# Fitting an antibody to a DUF35 domain-containing protein

The starting design is an antibody Fv that sits over a loop and neighbouring strands of its target, a DUF35 domain-containing protein from Nocardioidaceae.

Target sequence: MVASDLVYDPNEVGSDLIVETWISQGPRCDDPTFDPQLLDVVSVVDADGESLAGRVVRRDGNRVWVQFDLVDTLSRPA

Starting design: VH: QVQLKQSGPGLVAPSQSLSITCTVSGFPLEESGNSWVRQPPGKGLEWLGVILTIELTQYNSALKSRLTISKDNSKSQVFLKMNSLQSEDTARYYCASEDFLEQGMIYWGQGTSVTVSA VL: DVLMTQSPLSLPVSLGDQASISCRSSQSLSHRRRIRVREWYLQKPGQSPKLLIYKASKRSSGVPNRFSGSGSGTDFTLKISRVEAEDLGVYYCFQVSLFYRTFGGGTKLEIK

The two are predicted to dock like this:
Amino acid sequence: MVASDLVYDPNEVGSDLIVETWISQGPRCDDPTFDPQLLDVVSVVDADGESLAGRVVRRDGNRVWVQFDLVDTLSRPA
Amino acid sequence: QVQLKQSGPGLVAPSQSLSITCTVSGFPLEESGNSWVRQPPGKGLEWLGVILTIELTQYNSALKSRLTISKDNSKSQVFLKMNSLQSEDTARYYCASEDFLEQGMIYWGQGTSVTVSA
Amino acid sequence: DVLMTQSPLSLPVSLGDQASISCRSSQSLSHRRRIRVREWYLQKPGQSPKLLIYKASKRSSGVPNRFSGSGSGTDFTLKISRVEAEDLGVYYCFQVSLFYRTFGGGTKLEIK
């Protein structure tokens, strides 16, 4: 199974459906080609392996804020 | 200092539309989610909808056919439009904003009192 | 859609009492959607609502540490360790998921 782009904690998701993630803590930390930009679609995975798609809405170096897509079919992996 | 200032009509005829503008100052509107909440007289809070930072909207399912939320980042304004008002839509209507640091509806407008009368 | 049940509807207290307010959603969050955005708001008479707790347990800026939030599954609770006069008003819980957002019915905290 291809690893997700980033890891996240579901308990840290805000009411705007934004979660802060860190590239250095994720499965692509050693991938120099992984350079997510504003509005890129990324996949985020929790500790139980459940992944969701979201969009990058803010970036500050290693820190990436991801907002979850409200369209169920786009954000719900099988 | 963050402020949300609301404008719009206070009296609306039945079956007409409501438009309220929320003008935001003190933080960048494009970095926040912006919600609308109403409160009928003597009753509790009812969430109406939100426009997220990527301009996607989510609405209260019972009201979604009558609601439109939009924003203009260049004017720092968020808009609520609600169609086909009836007497049960009489309420105080609030706009509320979150910033990315402290999530939750931390900033609230003063509310717009809307009365729907025959 | 999800029904939020908030209890009690009215909570009479003496100043200095501990107070506890509960909310329960009618639908458990599925294991696959463990996003659990839980918030508490206080509305004092004649005022706009004020955020007290976000992300289930984090206090908003300026909220005293006598307020604490907790919860698991479908249930979450606000506790006030020692009620003060400024704490009186109506408390609302709020839950956000991917597909819905809803307030509880409110709890009026008042002097008995």

Numbering is sequential along each chain. Both antibody chains meet target Ser15, with the heavy chain extending toward target Trp65 and Gln67, and the light chain toward target Glu12 and Phe68. All structures and outcomes here are computed predictions, not measurements.

Each mutant is compared with the parent sequence, the best design so far. Mutations carry forward only where stated.

## Around the Ser15 loop

Q: How does predicted affinity change with heavy-chain E98K plus light-chain R36S and E39Y?

A: It falls. Both glutamates hydrogen-bond to target Ser15 in the parent, while the arginine has no steady partner. Losing those bonds may matter, but the mutant cannot be placed reliably.

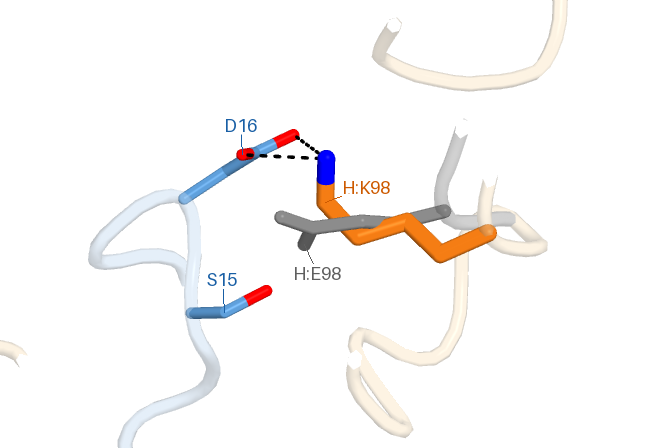
Heavy-chain E98K near target Ser15 and Asp16, with the old side chain gray, the new orange and the target blue. Here and below, any dashes link polar atoms that lie close in one sampled model; the text follows the consensus of the predictions, so the two can differ.

Q: Would heavy-chain F100H with light-chain L98S help or hurt the modelled interaction?

A: Hurt, badly. The parent's phenylalanine rests against target Arg58 and Trp65, its leucine against target Leu52 and Phe68. Polar replacements probably suit these surfaces poorly, though the new pose is uncertain.

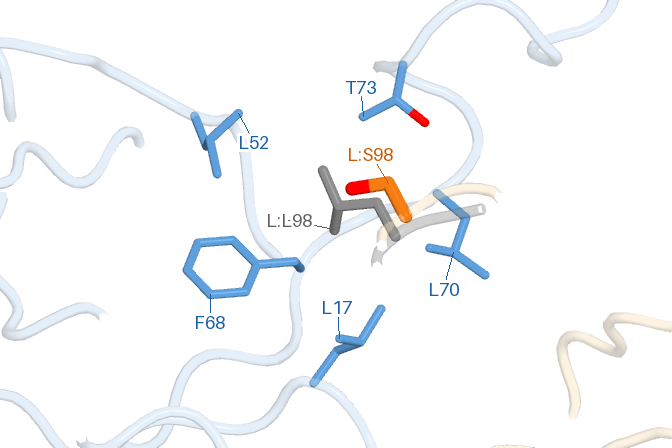
Light-chain L98S near target Leu52 and Phe68.

Q: Light-chain K55Y with F99W would impair predicted recognition. True?

A: True. Tyrosine cannot keep the lysine's salt bridge to target Glu12, and tryptophan enlarges a ring lying against target Arg76. Without a dependable pose, either could be responsible.

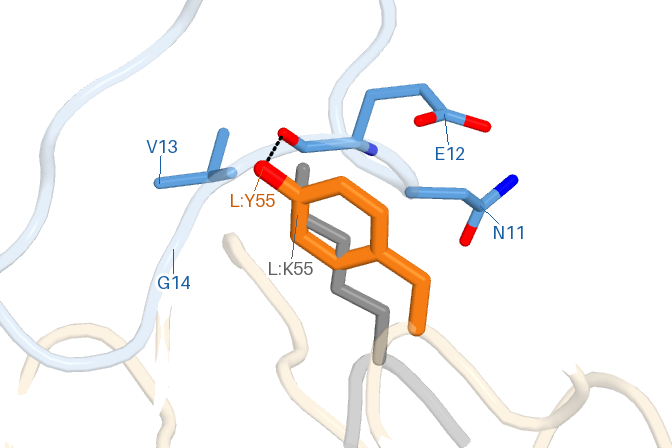
Light-chain K55Y near target Glu12.

Q: Would heavy-chain F100K with light-chain R34L and F99I bind less well than the parent sequence?

A: Yes, by prediction. Light-chain Arg34 gives up salt bridges to target Asp46 and Asp48, light-chain Phe99 loses its ring beside target Arg76, and the new lysine might repel target Arg58. The resulting contacts are unresolved.

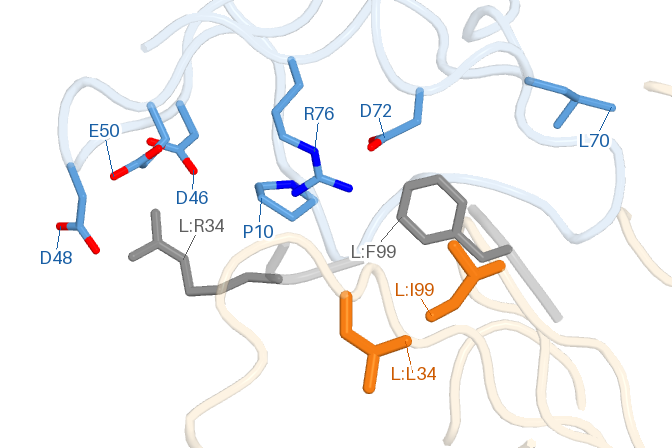
Light-chain R34L and F99I, laid onto the parent's pose, near target Asp46, Asp48 and Arg76.

Q: What happens to predicted affinity with light-chain I35L and K55E?

A: It drops sharply. Glutamate might repel target Glu12, the lysine's partner, while leucine reshapes a side chain touching target Val13 and Phe68. No trustworthy pose confirms either effect.

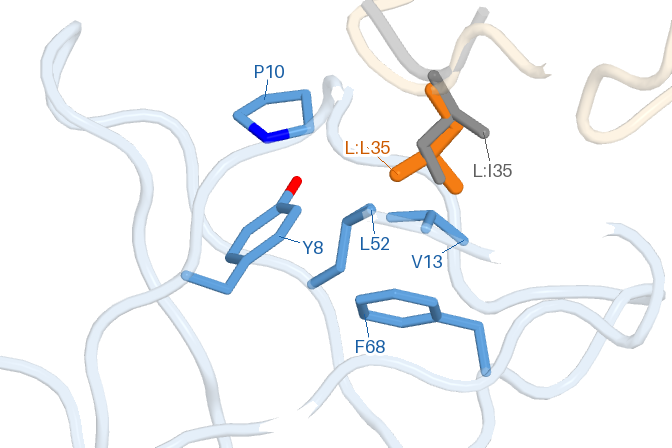
Light-chain I35L near target Val13 and Phe68.

## The heavy-chain loops and the target's strands

Q: Are heavy-chain L52K and G104T expected to help or hurt?

A: Hurt, greatly. The parent's leucine lies against target Asp16 and Gln67, and its glycine backbone bonds to target Ser15. Threonine may crowd that approach, although the mutant's placement is unclear.

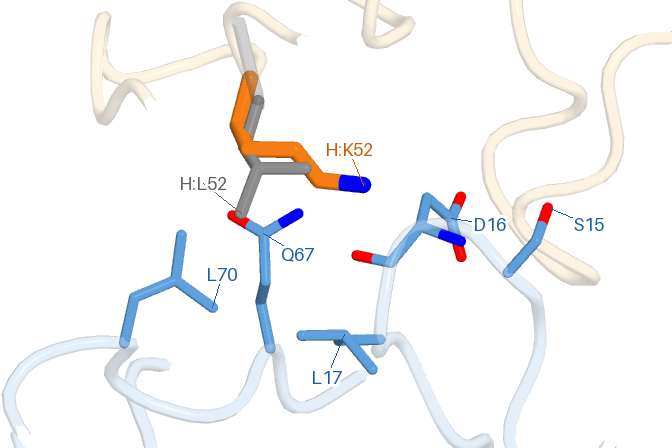
Heavy-chain L52K, laid onto the parent's pose, near target Asp16 and Gln67.

Q: Heavy-chain T53I with F100I would impair recognition. True?

A: Not true; predicted recognition improves greatly. Heavy-chain Ile53 reaches target Val57 and bonds through its backbone to Gln67, the threonine's former partner. Heavy-chain Ile100 keeps target Arg58 and Trp65 and adds Ile18. Branched hydrocarbons plausibly suit these hydrophobic strand residues, though neither mutation can be credited alone. This becomes the parent sequence.

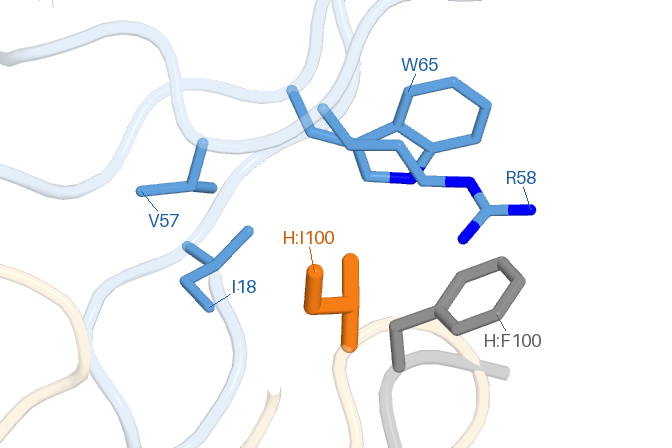
Heavy-chain F100I near target Ile18, Arg58 and Trp65.

Q: Would the heavy-chain I53V, I54L and E98H mutant bind less well than this parent?

A: No, it is predicted to bind better. Valine retains target Val57, while leucine keeps target Arg55 and trades Gln67 and Asp69 for hydrophobic Leu39 and Val57. Histidine hydrogen-bonds to target Asp16, possibly relieving repulsion between that acid and the old glutamate. All three mutations carry forward.

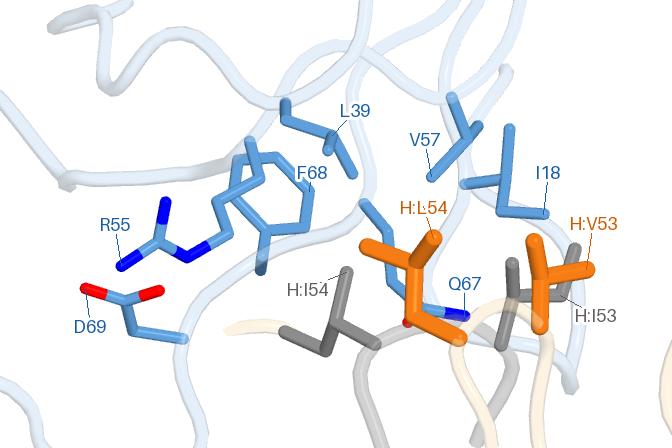
Heavy-chain I54L and I53V near target Leu39, Arg55 and Val57.

## Along target Val13 to Ile18

Q: How does predicted affinity respond to heavy-chain G33A with light-chain I35V and V96A?

A: It holds steady. Heavy-chain Ala33 touches target Asp16 instead of bonding to it. Light-chain Val35 keeps target Val13 and swaps Leu52 and Phe68 for Tyr8, while light-chain Ala96 leaves target Ser15. New backbone bonds to target Gln67 may compensate.

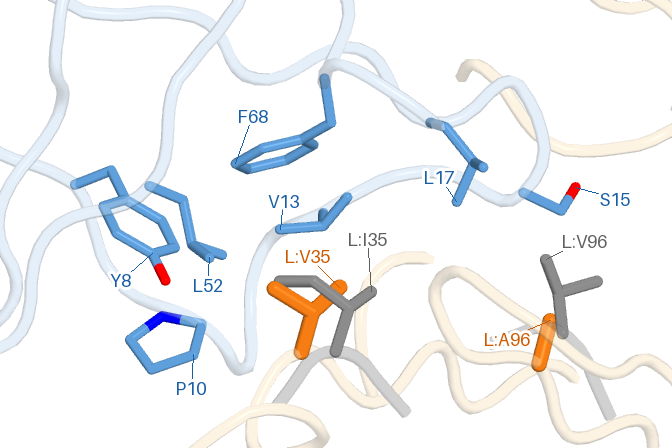
Light-chain I35V and V96A near target Tyr8, Val13 and Ser15.

Q: Would heavy-chain H98E and Q103G help or hurt computed binding?

A: Hurt, severely. Glutamate bonds to target Ser15 but returns negative charge beside Asp16. Glycine loses the glutamine's contacts with target Gly14, Ser15, Asp16 and Ile18. Both may contribute.

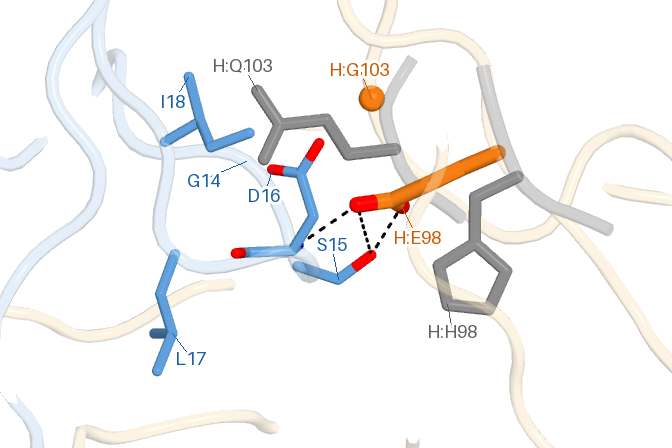
Heavy-chain Q103G and H98E near target Ser15 and Asp16.

Q: Heavy-chain Q103G with light-chain K58N would impair recognition. True?

A: Not true; predicted recognition stays steady. Asparagine loses the salt bridge to target Glu12, but this time glycine's backbone bonds to target Ser15 and Asp16. Glycine is therefore tolerable here, which suggests H98E, alone or combined with it, explains the previous loss.

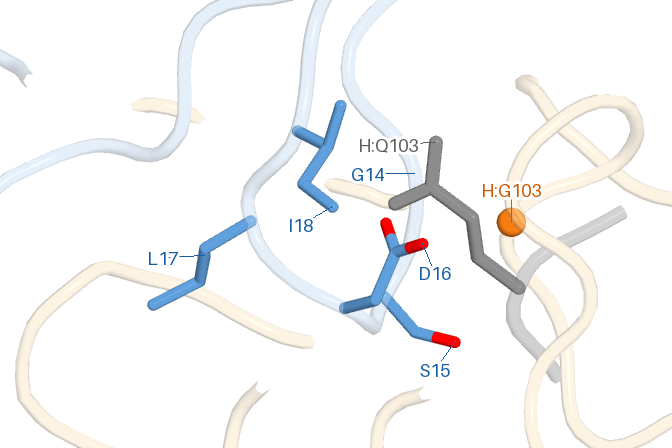
Heavy-chain Q103G near target Ser15, Asp16 and Ile18.

Q: Would heavy-chain Q103T with light-chain R33F and R101S bind less well than the parent sequence?

A: Yes, modelled binding weakens. Threonine keeps target Gly14 and Ser15 but misses Asp16 and Ile18. The arginines' contacts with target Glu50 and the Ser15 backbone also vanish, so the loop is probably held more loosely.

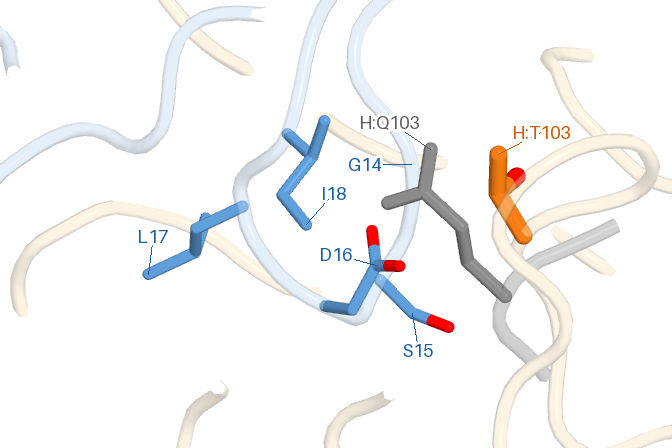
Heavy-chain Q103T near target Gly14 and Ser15.

Q: What do heavy-chain H98K and I100W do to predicted affinity?

A: They lower it. Lysine turns the hydrogen bond with target Asp16 into a salt bridge, and tryptophan adds target Val57 and Arg58. However, heavy-chain Gln103 loses target Gly14 and Ser15, perhaps displaced by the larger side chains.

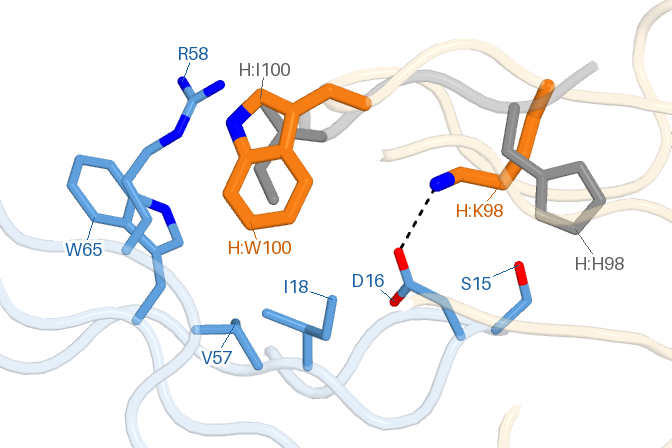
Heavy-chain I100W and H98K near target Asp16, Ile18 and Trp65.

## Between the rim and the central loop

Q: Would heavy-chain E31G with light-chain V37I help or hurt predicted binding?

A: Neither, really. Heavy-chain position 31 has no lasting contact either way, and isoleucine covers target Val13, Gly14 and Ser15 just as valine does.

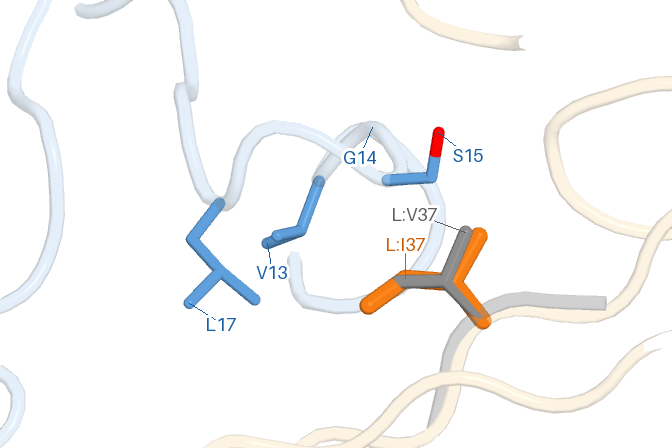
Light-chain V37I near target Val13, Gly14 and Ser15.

Q: Light-chain E39Q, F99L and R101S would impair modelled recognition. True?

A: True, and by a wide margin. The glutamate's and arginine's hydrogen bonds to target Ser15 both disappear, as does the phenylalanine's contact with target Val71. Heavy-chain Gln103 also loses contacts, suggesting an interdependent network around the loop.

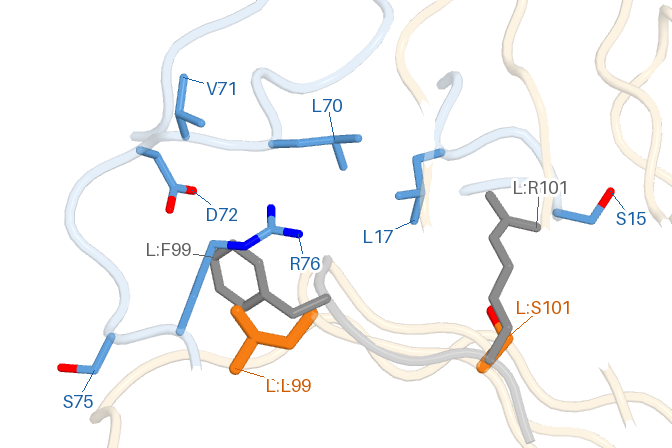
Light-chain F99L and R101S near target Ser15 and Val71.

Q: Would heavy-chain S32D with light-chain R34T and F99L bind less well than the parent sequence?

A: No, it is expected to bind about as well. The first two positions have little or no contact before or after, and leucine only grazes target Val71. Tolerance of F99L here points toward the Ser15 partners as the previous mutant's problem.

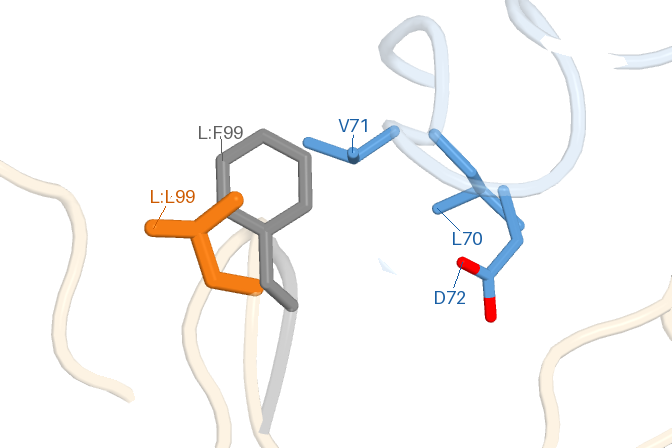
Light-chain F99L near target Val71.

Q: How does predicted affinity shift with heavy-chain G33R and Q103K plus light-chain L98A?

A: It falls steeply. The parent's glycine and glutamine both bond to target Asp16, and its leucine touches target Leu17. Long cationic side chains may not fit, even beside an acid, but the new arrangement is too uncertain to tell.

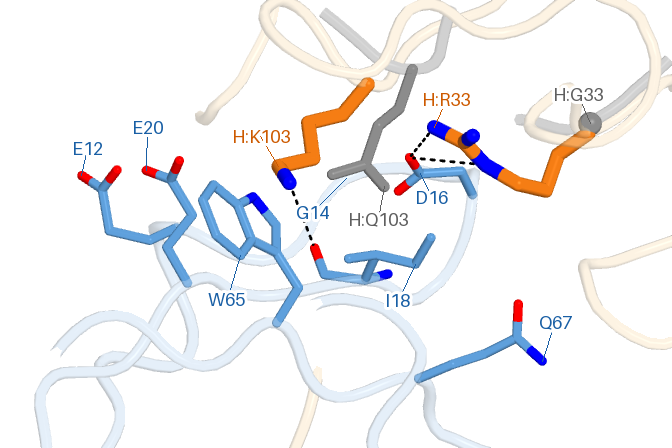
Heavy-chain Q103K and G33R near target Asp16 and Ile18.

## The whole interface

The best design carries heavy-chain T53V, I54L, E98H and F100I. It is predicted to bind far better than the start, with moderate confidence in its interface.

Final design: VH: QVQLKQSGPGLVAPSQSLSITCTVSGFPLEESGNSWVRQPPGKGLEWLGVILVLELTQYNSALKSRLTISKDNSKSQVFLKMNSLQSEDTARYYCASHDILEQGMIYWGQGTSVTVSA VL: DVLMTQSPLSLPVSLGDQASISCRSSQSLSHRRRIRVREWYLQKPGQSPKLLIYKASKRSSGVPNRFSGSGSGTDFTLKISRVEAEDLGVYYCFQVSLFYRTFGGGTKLEIK

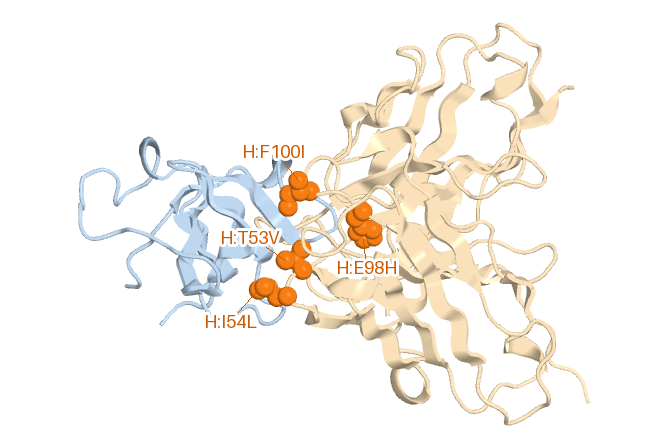
The final complex, with the target pale blue, the binder pale orange and changed side chains as orange spheres.

The predictions favor medium-sized aliphatic side chains at heavy-chain positions 53, 54 and 100, covering target Ile18, Leu39, Val57 and Trp65. Around target Ser15 and Asp16, they favor hydrogen-bonding partners: heavy-chain His98 and Gln103 (where glycine can also serve), plus light-chain Glu39 and Arg101. They also favor small residues at heavy-chain positions 33 and 104, and light-chain Lys55 beside target Glu12.

They disfavor an acid at heavy-chain position 98, polar or oversized residues at heavy-chain position 100, and long positive side chains crowded around target Asp16. Because every mutant combines mutations, these individual preferences remain inferences.